# Fitting a minibinder to a GyrI-like domain-containing protein

How can a small helical protein grip a loop that is both greasy and polar? This site on a bacterial GyrI-like domain-containing protein mixes valines and prolines with exposed backbone groups and nearby arginines, so a binder must accommodate several kinds of chemistry at once.

Target sequence: MSDEQSSRRRVRVDGDTRPKTPDPAPSEPLCECPHLDAEDWHEVESDWSDIQFIRGSLPAVAGVPVGYQSIRGKLRKRAEAAGAVIPEDAMLLLGEGRLRRPVLLEVETDGAHPGIEMPGGFAWTRLLPAHFGAMKGLMRETKEQAKEKYGREPDEMWVWYLTCSECSEPREWETLFVAHYRPD

Starting binder, 63 residues: MTERERLIDIARAALRALGQSDEEFEEFIAAVRADSTEENFEQKLAIYLMLLGVELLRALRAR

This is the structural model for those sequences.
């Protein structure tokens, strides 16, 4: 048994040996995509008082982001130039938009920095498979459930696509839906 | 004119019709290239052009 303490915990598979023939060893990761624990993220409220982001944006077509594979690297470089550190499994959040989507990359700094945002408040999140065609409905459902739970519309909605082209199908396009409420 | 150049020209016209600037168009092309290989760039751009068509139809219905 291991002591797990982070909502960003990555599950490691032990025993990279060949005792089992028919199953491929899960010790060979296809990618560096994060694995979130549902107990920490599904229908969970999190305090955003100390969470920091660097903001960017992406072009989109019909809401489909373009350049998603490269935006993390671009934002990482800007954050590092500003003296910020990128945590392991940093959130990469995409906002709503049809031709342009705002992007937030989670960063850590020791103090106030120009260009680093601290939105504050709290977020309520849902960790769900987001099969093709389901995204719009799941977003609407998340807004409605958040509104019912907190008595008002979220101030912002974000998504974190947790998979890439290599792992999307086996992971069922796992996605984190984020309803953010600013501080009063 | 090459197929690539033709697709890029169509994309430019479509984005302009949707109110995007020349700078936003260049950023779009750069973003498509960043997500592409030399072998699949035209294919990926064509897929995005189909989606741009959807946006153009939506814009026409909003008028």

All structures and binding outcomes here are computational estimates, and none has been measured. Each candidate is made from, and compared with, the reference: the best design so far. Mutations always refer to the binder.

## Candidate 1

Problem: Can I order F28K, D35E and L51S together without worrying about losing binding?

Solution: No, predicted binding drops sharply. In the reference, binder Phe28 and Leu51 cover target Pro59, Val61, Val64 and Val66, while binder Asp35 hydrogen-bonds to the backbone of target Gly67, Tyr68 and Gln69. The candidate cannot be placed reliably. Losing two hydrophobic side chains is a plausible cause, but no mutation is isolated.

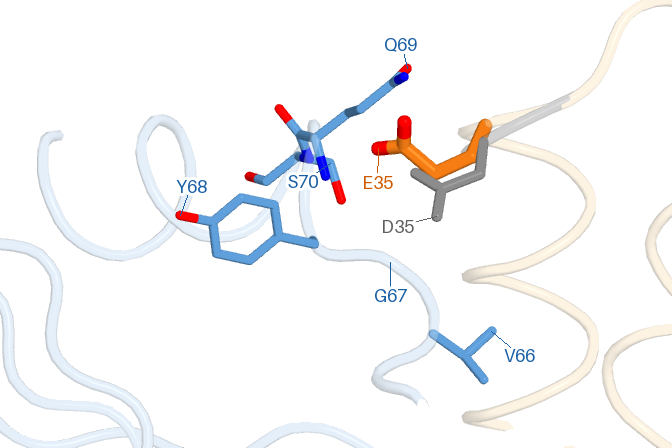
D35E is overlaid on the reference pose near target Gly67, Tyr68 and Gln69, with the old side chain gray, the new one orange and target residues blue. Dashes in these pictures mark polar contacts in a single prediction; the text follows the consensus of the predictions, so the two can differ.

## Candidate 2

Problem: What verdict would you give Q20M, E27D and A31S for binding the target?

Solution: Unfavourable; computed binding falls steeply. In the reference, binder Gln20, in a loop, grazes target Leu99. On binder helix 2, Glu27 forms a salt bridge with target Arg100, and Ala31 sits against target Pro59 and Val66. No dependable complex emerges, so contacts cannot explain why these modest substitutions cost so much.

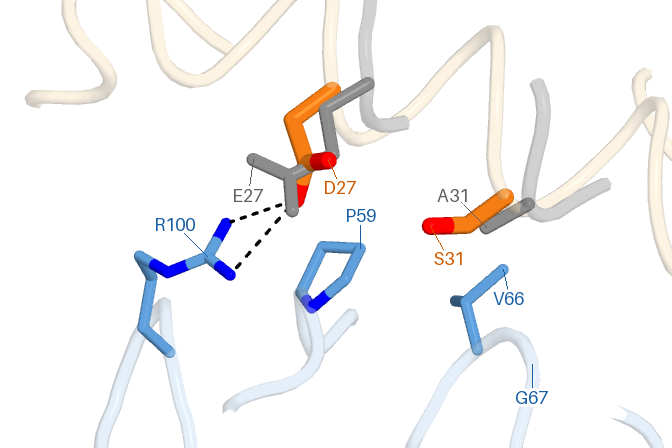
A31S and E27D are shown with target Pro59, Val66 and Arg100.

## Candidate 3

Problem: Would E27D, A31S and N40T be considered an affinity-maturing combination?

Solution: No, predicted affinity stays about flat, and the reference stands. Binder Asp27 pairs with target Lys74 as well as Arg100, binder Ser31 keeps alanine's contacts, and binder loop position 40 still has no lasting contact. Binder Glu24 gains contact with target Arg100, but binder Val32 and Asp35 lose their contacts with target Val66 and Tyr68, respectively. The comparison makes Q20M the suspect in candidate 2, although N40T also differs.

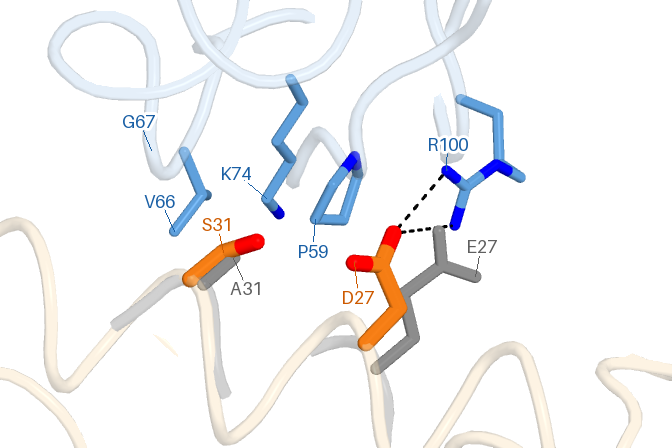
A31S and E27D appear beside target Pro59, Val66, Lys74 and Arg100.

## Candidate 4

Problem: Briefly: E55R and binding?

Solution: It severely impairs predicted binding. Binder Glu55, on helix 3, hydrogen-bonds to the backbone of target Ala62 and forms a salt bridge with target Arg98. Arginine leaves no trustworthy pose, probably because it cannot accept that hydrogen bond and sets positive charge against positive charge.

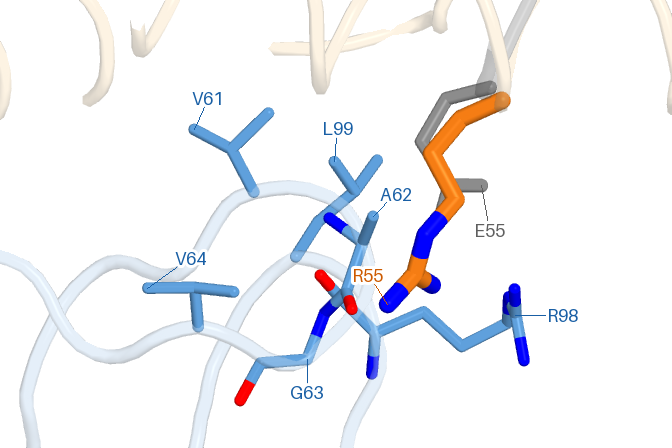
E55R is overlaid on the reference pose near target Ala62 and Arg98.

## Candidate 5

Problem: What's the effect of L51K on binding to the target?

Solution: Negative, and the predicted loss is large. Binder Leu51, on helix 3, nestles against target Val61 and Val64. With lysine, no convincing complex is found. Burying a charge among valines likely strips it of water without supplying a partner.

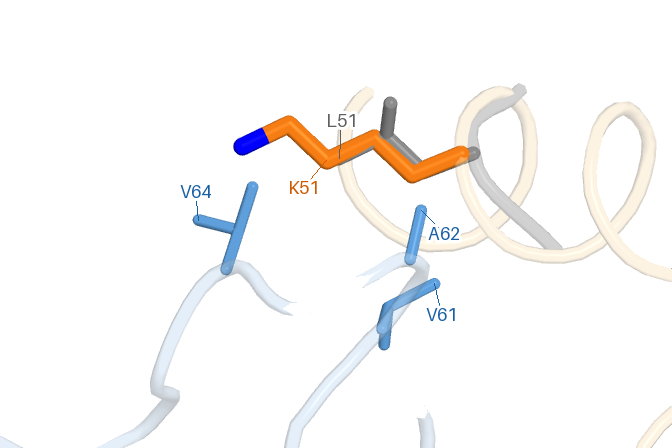
L51K is overlaid on the reference pose beside target Val61, Ala62 and Val64.

## Candidate 6

Problem: Assume L18R, Y48N and R58L are introduced. Is binding predicted to drop?

Solution: Yes, it is predicted to drop heavily. In the reference, binder Leu18 meets target Leu99, binder Tyr48 covers target Val61 and Val66, and binder Arg58 lies against target Arg98 despite their like charges. The candidate's placement is uncertain. Lost hydrophobic packing may outweigh any relief of repulsion, though the three effects cannot be separated.

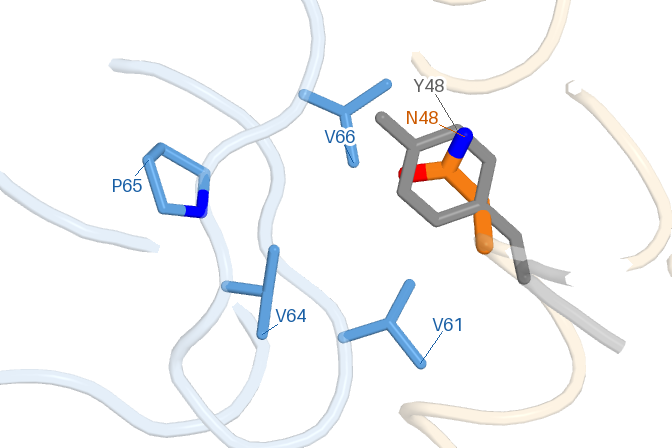
Y48N is overlaid on the reference pose near target Val61, Pro65 and Val66.

## Candidate 7

Problem: Can I order L51P with L52K without risking binding?

Solution: No, binding is expected to fall greatly. Both binder leucines touch target Val61 in the reference, and the candidate has no reliable pose. Proline may distort helix 3, and lysine brings charge to a nonpolar surface; either could be responsible.

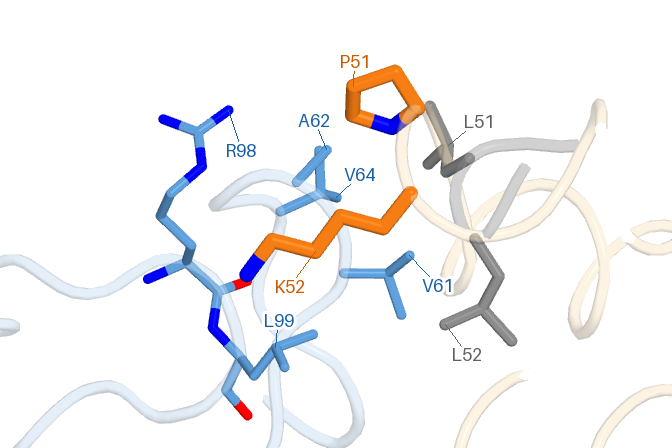
L51P and L52K are overlaid on the reference pose near target Val61 and Val64.

## Candidate 8

Problem: What verdict would you give L15Y?

Solution: Favourable; predicted binding goes up, and L15Y enters the reference. Binder Leu15, on helix 1, makes no consistent target contact, whereas tyrosine brushes target Pro59, Ala60 and Leu99. Its longer reach may extend the interface rim. These light contacts explain the gain only partly, since binder Val32 leaves target Val66 and binder Asp35 loses its hydrogen bond to target Tyr68.

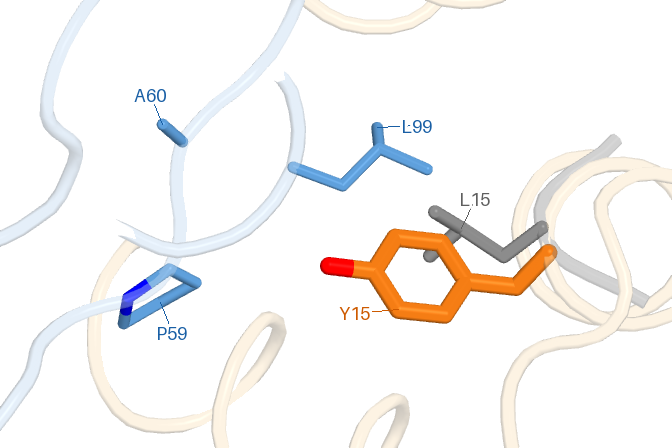
L15Y is shown with target Pro59, Ala60 and Leu99.

## Candidate 9

Problem: Would F28W with A31N count as affinity maturation?

Solution: No, the pair erodes modelled affinity. Binder Trp28 keeps phenylalanine's partners. Binder Asn31 gives up target Pro59, hydrogen-bonds to the backbone of target Val66 and meets target Gly67, against which binder Asp35 no longer rests. Despite added contacts elsewhere, the larger side chains may crowd helix 2 against the target.

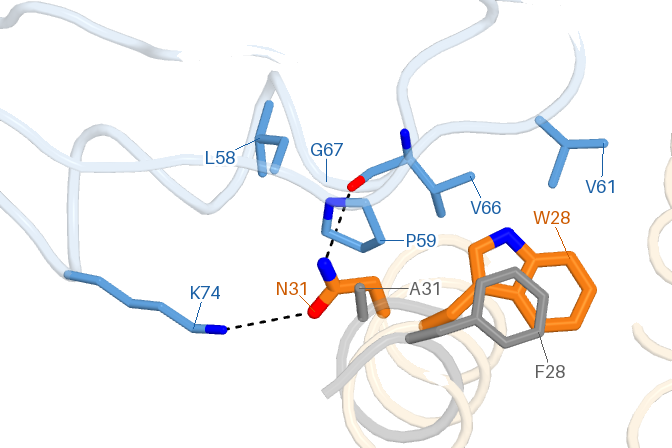
A31N and F28W appear with target Pro59, Val61, Val66 and Gly67.

## Candidate 10

Problem: Briefly: A31S and binding?

Solution: Essentially no predicted effect, so the reference keeps alanine. Serine fits against the same target residues, Pro59 and Val66, probably because it is nearly as small. Binder Asp35 regains its hydrogen bond to the backbone of target Tyr68, without evident benefit.

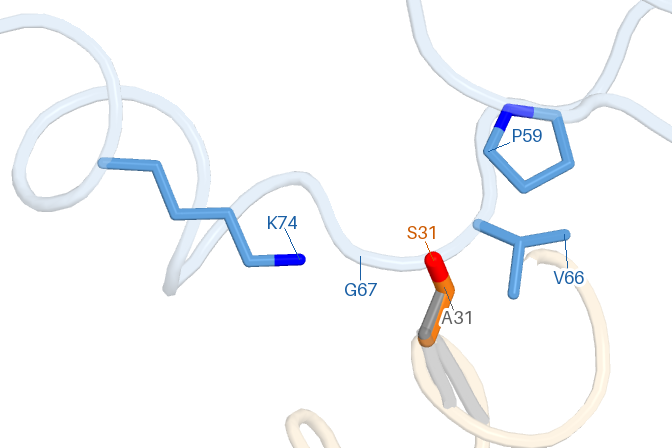
A31S is shown beside target Pro59, Val66 and Gly67.

## Candidate 11

Problem: What's the effect of A31L on binding?

Solution: Negative, according to the prediction. Leucine retains contact with target Pro59 and Val66 and reaches target Gly67, while binder Asp35 loses its packing there. This echoes asparagine in candidate 9. With serine tolerated, size appears to matter more than polarity at binder position 31.

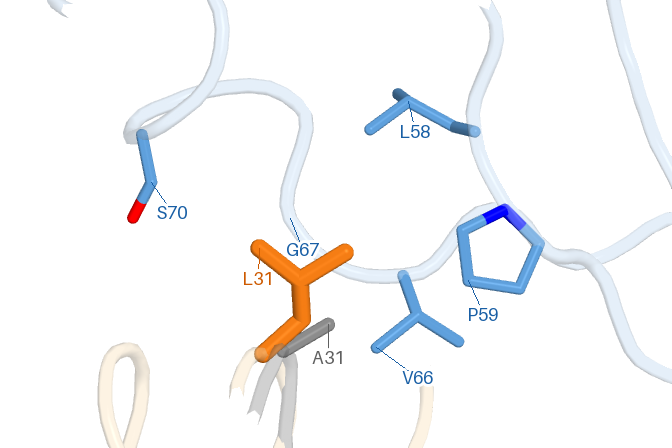
A31L is shown near target Pro59, Val66 and Gly67, with the reference binder laid onto the candidate's pose.

## Candidate 12

Problem: Assume L7M and I47F are introduced. Is binding predicted to drop?

Solution: No, it's predicted to rise, and both mutations are carried forward. Binder position 7, on helix 1, has no stable target contact before or after. On helix 3, binder Phe47 skims target Val64, where isoleucine has no regular contact. Binder Tyr48 gains a hydrogen bond to the backbone of target Pro65, and binder Glu27 and Val32 settle against target Pro59 and Val66, respectively. The helices may seat better, but neither mutation alone can be credited.

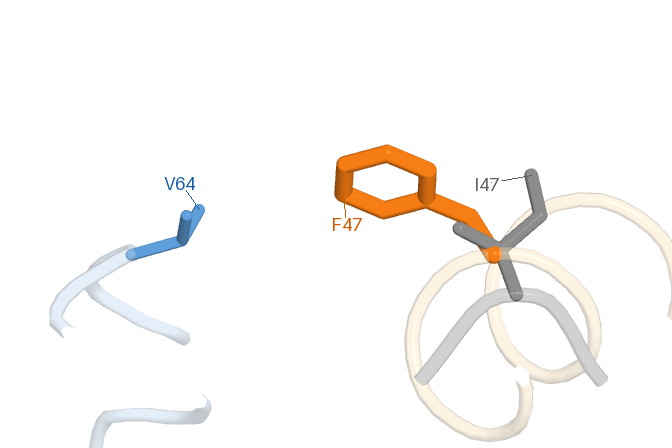
I47F is shown beside target Val64.

## Candidate 13

Problem: Can I order E27D, V32L and R33S without worrying about losing binding?

Solution: Yes, binding is predicted to improve, and this candidate becomes the reference. On helix 2, binder Asp27 keeps the salt bridge to target Arg100 but releases target Pro59. Binder Leu32, like valine, rests on target Val66, and binder position 33 stays out of steady contact. Binder Tyr48 adds packing against target Val64. A closer fit around the valines is plausible, though the individual contributions are unresolved.

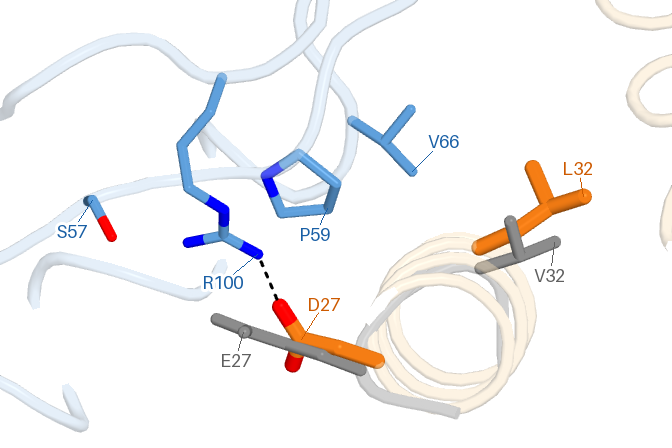
E27D and V32L appear with target Pro59, Val66 and Arg100.

## Candidate 14

Problem: What verdict would you give F28L with E55D?

Solution: Unfavourable; computed binding goes far down, with no credible pose. In the reference, binder Phe28 spans target Pro59, Val61 and Val66, while binder Glu55 hydrogen-bonds to the backbone of target Ala62 and touches target Arg98. Hydrophobicity and charge are preserved, so shorter reach at one or both positions may be the trouble.

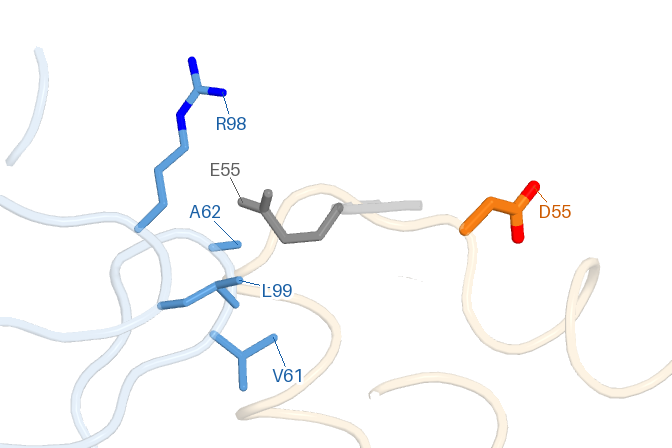
E55D is overlaid on the reference pose near target Ala62 and Arg98.

## Candidate 15

Problem: Would Q20F, A34L and L52W be considered affinity-maturing?

Solution: No, they greatly erode predicted affinity. In the reference, binder Gln20 lies against target Leu99, binder Ala34 just reaches target Ser70, and binder Leu52 contacts target Val61. Every replacement is bulkier, suggesting crowding, but without a dependable complex the cause remains open.

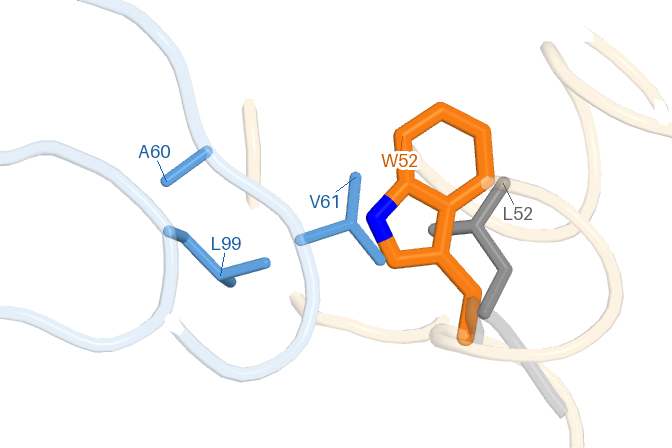
L52W is overlaid on the reference pose near target Ala60, Val61 and Leu99.

## What this target wants from a binder

Candidate 13 is the best design overall, carrying L7M, L15Y, E27D, V32L, R33S and I47F. Its predicted binding is far better than the starting design's, and its interface is modelled with confidence.

Final sequence: MTERERMIDIARAAYRALGQSDEEFEDFIAALSADSTEENFEQKLAFYLMLLGVELLRALRAR

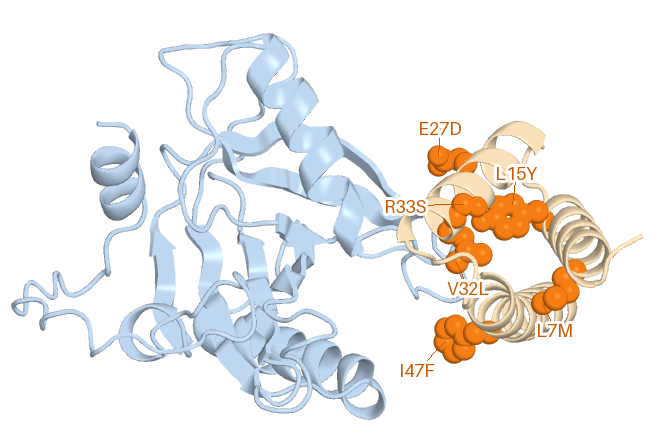
The final complex shows the target in pale blue and the binder in pale orange, with side chains that differ from the start as orange spheres.

The predictions favor a hydrophobic centre: binder Phe28, Leu32, Tyr48, Leu51 and Leu52 around target Pro59, Val61, Val64 and Val66, with a small alanine or serine at binder position 31. At the rim, binder Leu18 and Gln20 meet target Leu99. Tyrosine helps at binder position 15, while the evidence for binder Phe47 comes only together with L7M.

They also favor keeping the surrounding polar contacts. Binder Asp27 pairs with target Arg100, binder Asp35 hydrogen-bonds to target Gly67 and Ser70, and binder Tyr48 and Glu55 engage the backbone of target Pro65 and Ala62, respectively.

The clearest things to avoid are positive charge at binder positions 51 and 55 and bulk at 31. Combined mutations also suggest caution about replacing the central aromatics, shortening Glu55, enlarging Leu52 or putting proline in the binder's third helix.